# Design review: a nanobody against a Microvirga DUF6894 protein

The target was a DUF6894 domain-containing protein from Microvirga.

Target sequence: MRHFFFDTDYGVFRTVDDVGTELADIEAAKTEARAAVADMAKDGLHGGDPRDFVVSVRDEAGRTVLRVTLALTTEYPAEGRE

Starting nanobody, numbered sequentially along its chain: EVQLVESGGGLVQAGGSLRLSCAASGSINSMNRMGWYRQAPGKQRVVVASIKFSTMRDYSNSVKGRFTISRDNAKNTVYLQMNSLKPEDTAVYYCWLRRNPDTEYWGQGTQVTVSS

The predicted pose of the binder on its target:
């Protein structure tokens, strides 16, 4: 088991995780980080503005070992569809 | 500012179950780590379980397999399901929220007493 720390960023809301979570390996951490950005997007959609949702995973040495970004965009096609 | 209010404590026989709830003031989000600590009389407050996001859970070794932490962000609530309770689980249980190294909040605590 390894210990990983999940820092988050979406717009002006940031957290630094100094507690961490026990996971089997970096692949488990990747799975959790991908699920976490989905949770963050659900929280952030009430805020209105499209934003990048970022989870940065740090190991026990303090090194960022992976980062997951979910980019949400909204577009209004302005084409003349006559 | 966050306020945490625990409920669900009480007296239960060994082998029984209890479910603790902690309601947070205002909107909590999945990025906040929340959890439960407990303190037996004359002892230090120690971690029981924590959760970050919807599913990122951690447990102390003494409760693994018996306790389950979960959260409902829509209700601003975190839960601790405690099964197979033992007299050694007797303590005041505190809800806890950690946002950043310099930012944490505590509830007032709820008493759990497990009789033999």
């Amino acid at each position: 088991m390894r210990h990983f720390f999940f820092d988050t960023d979406y717009g002006v809301f940031r957290t630094v995780d100094d507690v961490g979570t026990e996971l089997a390996d970096i692949e488990a951490a990747k799975t959790e980080a991908r699920a976490a950005v989905a949770d963050m997007a659900k929280d952030g959609l009430h805020g209105g503005d499209p934003r990048d949702f970022v989870v940065s995973v740090r190991d026990e040495a303090g090194r960022t070992v992976l980062r997951v970004t979910l980019a949400l965009t909204t577009e209004y096609p302005a084409e003349g569809r006559e | 500012e966050v306020q945490l209010v625990e409920s669900g404590g009480g007296l239960v026989q060994a082998g029984g179950s209890l479910r603790l709830s902690c309601a947070a003031s205002g909107s909590i989000n999945s990025m906040n780590r929340m959890g439960w600590y407990r303190q037996a009389p004359g002892k230090q407050r120690v971690v029981v379980a924590s959760i970050k996001f919807s599913t990122m859970r951690d447990y102390s070794n003494s409760v693994k397999g018996r306790f389950t932490i979960s959260r409902d962000n829509a209700k601003n609530t975190v839960y601790l399901q405690m099964n197979s309770l033992k007299p050694e689980d007797t303590a005041v249980y505190y809800c806890w929220l950690r946002r950043n190294p310099d930012t944490e909040y505590w509830g007032q605590g709820t008493q759990v007493t497990v009789s033999s």

Every structure and effect on binding described here was computed, so each is a plausible estimate and not a measurement.

## CDR1 and the target's loop

The first mutant was N29T/N32D. Binder N29 had only grazed target Y10 and D43, and binder N32 had no stable contact with the target. The prediction was that the pair might make the binder far less potent than the starting design, which remained the working design. No reliable bound arrangement emerged, and this mutant alone could not show which swap was responsible.

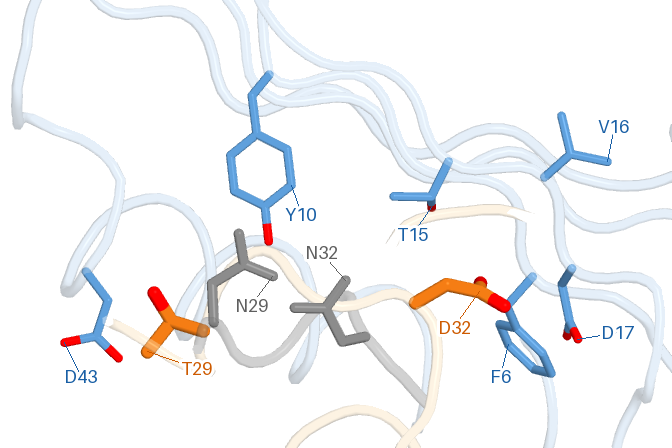
N29T/N32D, with old side chains in gray, new ones in orange, and target F6, Y10, T15, V16, D17 and D43 in blue. Throughout, dashed lines are the polar contacts of just the one model drawn; a bond that most other predictions lack is treated as absent in the text.

The next mutant carried only N32D, at the position without a steady target partner. Its predicted affinity stood far below that of the working design, and it found no dependable placement. N32D was therefore enough to do the damage. Added negative charge may have been unwelcome near an acidic target surface, but no lost contact explained the result.

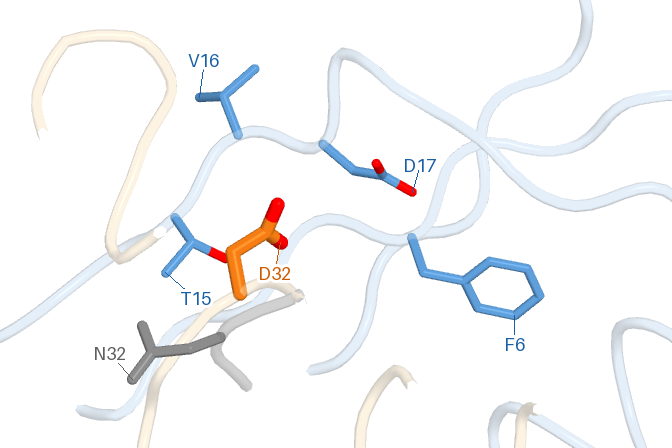
N32D, shown with target F6, T15, V16 and D17.

N32D/M34L added a swap at binder M34, which also lacked any lasting contact with the target. Modelling the pair suggested much poorer binding than the working design. The complex was again uncertain, so leucine at position 34 did not make up for the aspartate.

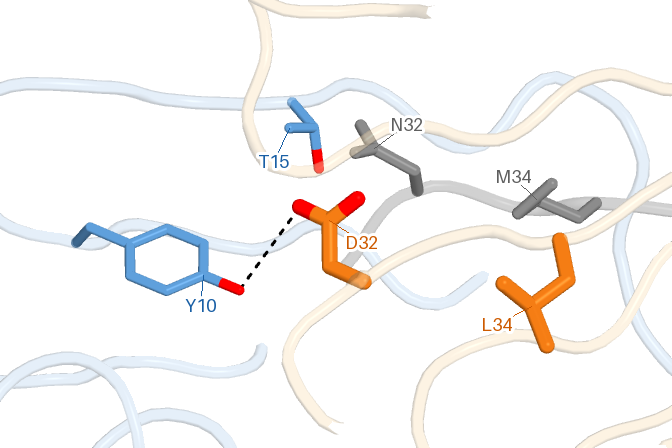
N32D/M34L, shown with target Y10 and T15.

R33E/N100H changed two binder residues that met the target loop running from V16 to G20. R33 had formed a salt bridge with target D17, lain against V19 and G20, and hydrogen-bonded to T21 and the G20 backbone. N100, in CDR3, had hydrogen-bonded to the backbone of target V16. The swaps were predicted to leave the binder far less potent than the working design. No trustworthy complex resulted. A glutamate facing target D17 would plausibly turn attraction into repulsion, although the histidine may have contributed too.

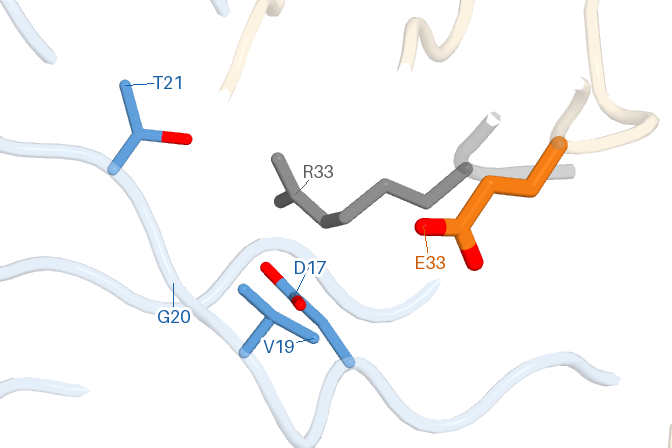
The R33E swap of R33E/N100H, shown with target D17, V19, G20 and T21.

## The three CDRs across the target's strands and helix

D58Y altered a binder CDR2 residue that had rested on target T21 and hydrogen-bonded to the backbone of E22. Computed affinity after the swap fell below that of the working design. The tyrosine kept neither contact and only brushed target G20, while binder K52 gained a hydrogen bond to target T15. The ring probably fitted this edge of the site less well than a short polar side chain.

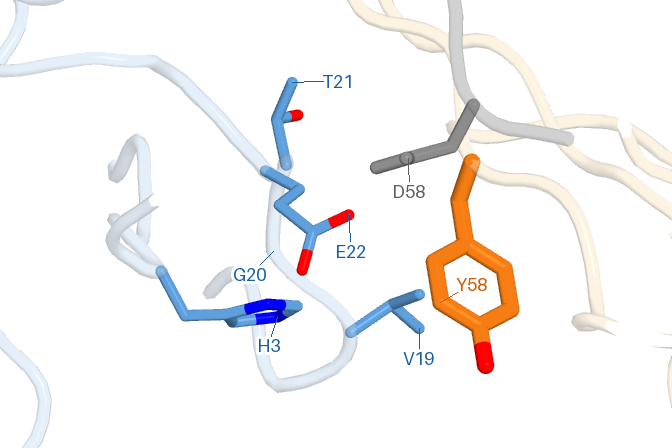
D58Y, shown with target H3, V19, G20, T21 and E22.

R99K exchanged one positive residue for another in CDR3, where the arginine had made only glancing contact with target T15 and V16. The calculation pointed to far poorer binding than the working design, with no convincing bound position. Such light contacts did not explain so large a loss. The arginine may have helped to shape its own loop in a way lysine could not.

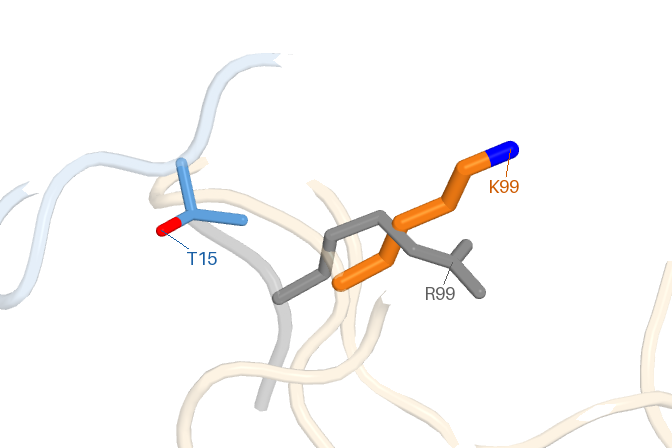
R99K, with the mutant laid onto the earlier design's pose beside target T15.

In S54R/N100I, both original residues had been hydrogen-bond partners. Binder S54 had held target D39 through its backbone and its side chain, and binder N100 had held the backbone of target V16. The pair was expected to render the binder much less potent than the working design. Its new contacts could not be established. Isoleucine has no side-chain group for hydrogen bonding, and arginine may have been too long to replace serine despite its complementary charge, but neither swap was tested separately.

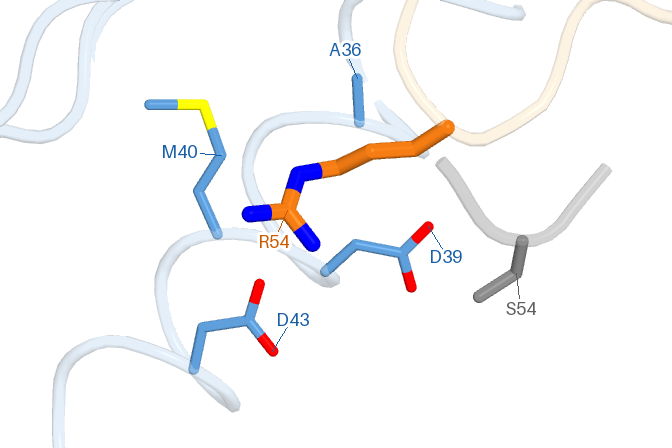
The S54R swap of S54R/N100I, laid onto the earlier design's pose with target A36, D39, M40 and D43.

M31P replaced a CDR1 methionine that had nestled among target T8, Y10, T15 and M40. Predicted affinity dropped far below that of the working design, and the binder could not be placed with confidence. Proline lacks methionine's reach and restricts the backbone, so it may have both emptied this patch and distorted the loop.

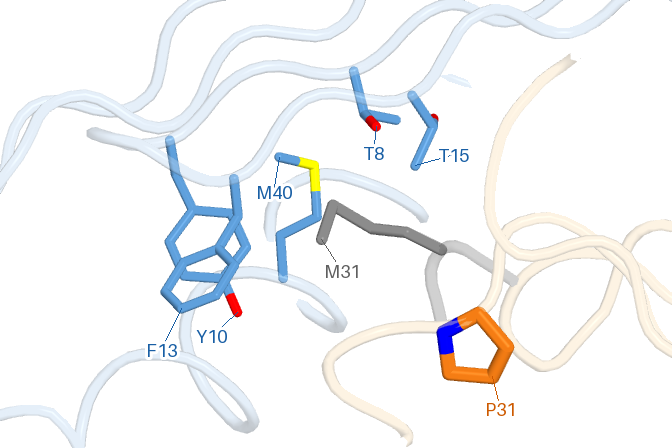
M31P, laid onto the earlier design's pose with target T8, Y10, F13, T15 and M40.

T55N/N100S combined swaps at binder T55, which had skimmed target E32, and binder N100, with its hydrogen bond to the target's V16 backbone. Modelling suggested far weaker binding than the working design and gave no settled complex. Serine may have been too short to keep the bond. Every mutant so far that changed N100 had fared badly, but each carried a second swap, so the importance of N100 remained unproven.

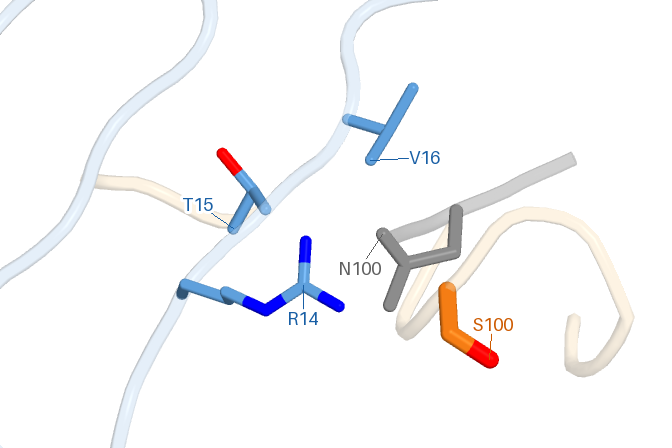
The N100S swap of T55N/N100S, shown with target R14, T15 and V16.

R33M/F53Y changed the arginine that had engaged target D17, V19, G20 and T21, along with a CDR2 phenylalanine seated against target T8, A36, D39 and M40. Together they were predicted to make the binder far less potent than the working design. No clear binding mode remained. Methionine cannot form arginine's salt bridge, and tyrosine brings a hydroxyl to a partly nonpolar patch, so either could have caused the loss.

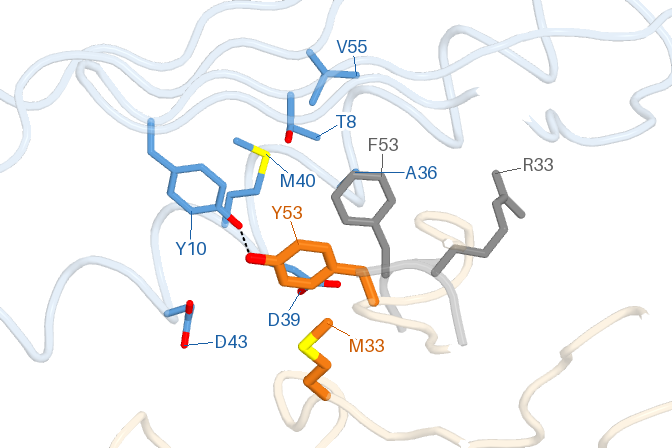
R33M/F53Y, shown with target residues including T8, A36, D39 and M40.

## CDR2 around target F6, E22 and E32

N32D/K52L paired the earlier aspartate swap, at a position with no steady target contact, with a change to binder K52, which had leaned on target F6. Predicted affinity stood above that of the working design, and this mutant became the new working design. D32 still had no stable partner on the target, and L52 only lightly touched target F6 and D17.

Because N32D alone had been so damaging, K52L evidently made the difference in that background, although it was never tried by itself. Leucine may have been easier to bury beside an aromatic ring than a charged lysine. The contacts did not explain the reversal, which showed how strongly a swap's outcome could depend on the rest of the sequence.

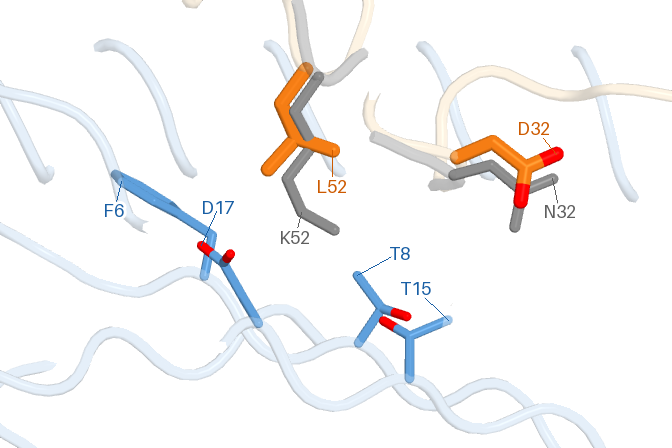
N32D/K52L, shown with target F6, T8, T15 and D17.

T55V was made on this new background, in which binder T55 hydrogen-bonded to target E32. Modelling the swap suggested poorer binding than the working design. Valine made only faint contact with target E32 and A35. It is close to threonine in size and shape but has no hydroxyl, so the missing hydrogen bond was the likely cost.

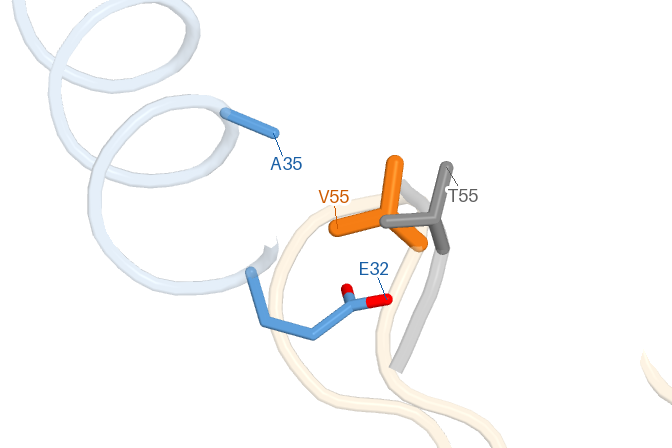
T55V, shown with target E32 and A35.

D58G removed the binder side chain that hydrogen-bonded to the backbone of target E22. It was predicted to leave the binder far less potent than the working design, and no reliable complex was found. As with tyrosine at this position, loss of the aspartate's fit probably mattered. Glycine's flexibility may also have loosened the end of CDR2.

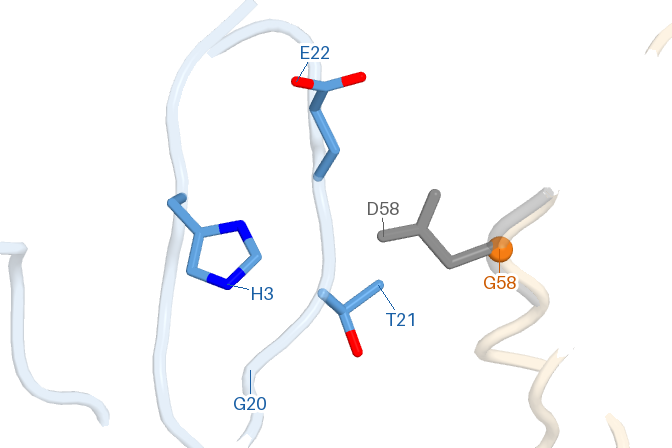
D58G, laid onto the earlier design's pose with target H3, G20, T21 and E22.

T55R returned to the binder threonine that hydrogen-bonded to target E32. Computed affinity rose above that of the working design, and the swap was carried forward alongside N32D/K52L. The arginine formed a salt bridge with target E32, and binder F53 gained contact with target F6. Taken with the valine result, this suggested that the glutamate favored a hydrogen-bond donor, especially one with a positive charge.

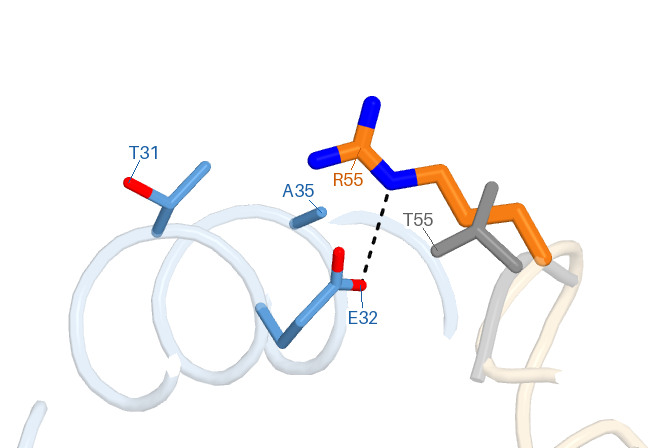
T55R, shown with target T31, E32 and A35.

F53Y was then tried as a single swap. In the working design, binder F53 sat against target F6, T8 and A36. The calculation suggested weaker binding, so phenylalanine stayed. The tyrosine left target F6 and T8 for the helix, where it lay against A35, A36 and D39 and hydrogen-bonded to both the side chain and backbone of E32.

Elsewhere, binder N29 traded its contact with target D43 for a hydrogen bond to Y10, binder L52 settled onto target F6, and binder R99 gained a backbone-to-backbone hydrogen bond with target V16. The hydroxyl probably drew the ring out of its seat between strand and helix, a cost that the new hydrogen bonds did not repay.

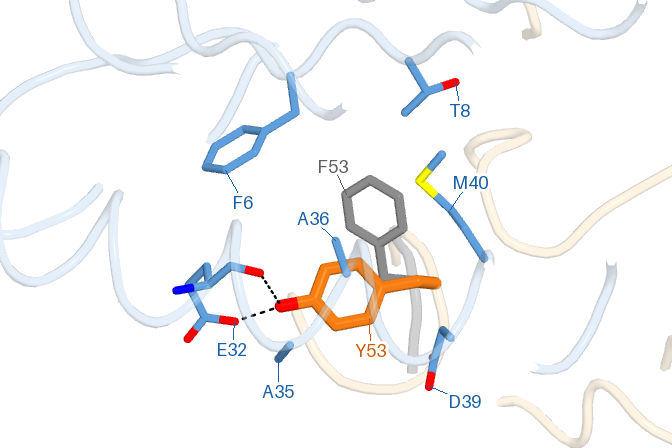
F53Y, shown with target F6, T8, E32, A35, A36, D39 and M40.

## CDR1 and CDR3 along target V16 to T21

R33K kept the positive charge of the binder residue that formed the salt bridge with target D17, lay against V19 and G20, and hydrogen-bonded to T21 and the G20 backbone. The swap was expected to make the binder much less potent than the working design, and its bound position was uncertain. Charge alone therefore seemed insufficient. Arginine's flat guanidinium group can serve several partners across a span that lysine's single amine cannot easily cover.

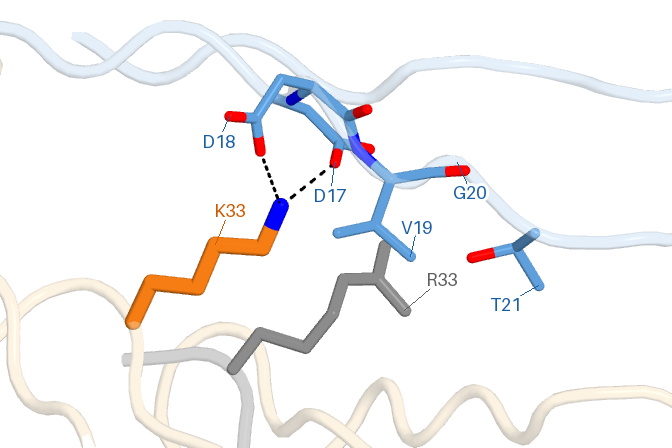
R33K, shown with target D17, D18, V19, G20 and T21.

N29H/R33I changed the same arginine, with its links to target D17 and V19 through T21, and also binder N29, which rested against target D43. Predicted affinity lay far below that of the working design, with no credible complex to inspect. Isoleucine could supply none of arginine's polar side-chain contacts. That fitted the lysine result, though a contribution from N29H could not be excluded.

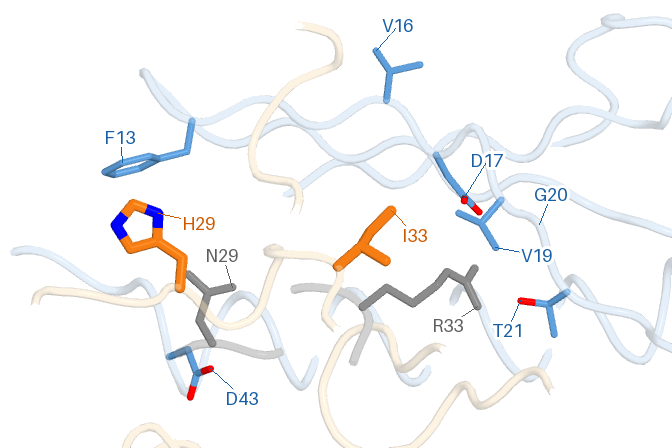
N29H/R33I, shown with target residues including D17, V19, G20, T21 and D43.

P101N replaced a CDR3 proline that had pressed against target V16 and D18. Modelling suggested poorer binding than the working design. The asparagine hydrogen-bonded to the backbone of target V16, binder D58 gained contact with target V19, and binder K64 formed a salt bridge with target E22. However, binder R33 lost its packing against target G20 and its hydrogen bonds to G20 and T21. Proline's fit and rigidity may have held the binder at an angle that let R33 engage fully.

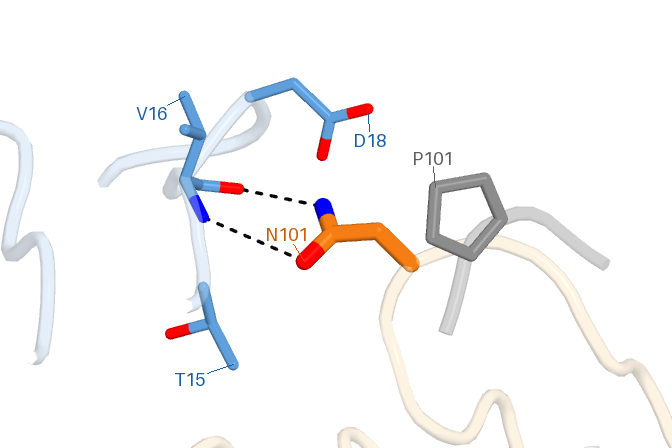
P101N, with the old binder laid onto the new pose beside target T15, V16 and D18.

## The interface as a whole

The best design carried N32D/K52L/T55R. It was predicted to bind far better than the starting nanobody, although confidence in its modelled interface was only moderate.

Final sequence: EVQLVESGGGLVQAGGSLRLSCAASGSINSMDRMGWYRQAPGKQRVVVASILFSRMRDYSNSVKGRFTISRDNAKNTVYLQMNSLKPEDTAVYYCWLRRNPDTEYWGQGTQVTVSS

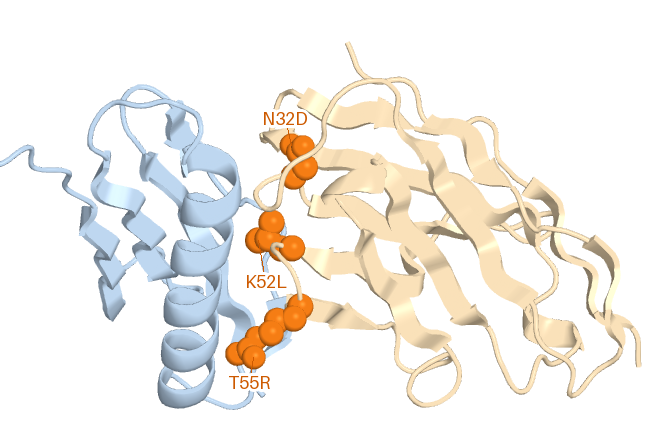
The whole final complex, with the target in pale blue, the binder in pale orange, and the side chains changed by N32D/K52L/T55R as orange spheres.

The predictions favored a binder that met this target's acidic residues with arginines and small hydrogen-bond donors. Binder R33 paired with target D17 and gripped the adjoining loop, R55 paired with target E32, and the untested R98 paired with target D18. Binder S30 and S54 bonded to target D43 and D39 respectively, while binder N100 held the backbone of target V16. At binder position 58, beside target T21 and E22, aspartate was preferred to both tyrosine and glycine.

They also favored close nonpolar packing, with binder M31 on target T8, Y10 and M40, binder F53 on target F6, T8 and A36, and binder P101 on target V16 and D18. Binder M56 and W96 added packing but were never varied. Leucine at binder position 52 was supported only together with D32.

The changes to avoid, on these predictions, were any of the tested replacements of binder R33, lysine at 99, proline at 31, tyrosine at 53, valine at 55, asparagine at 101, and N32D without K52L. New hydrogen bonds were not favored when they came at the expense of the phenylalanine's seat or the R33 contacts.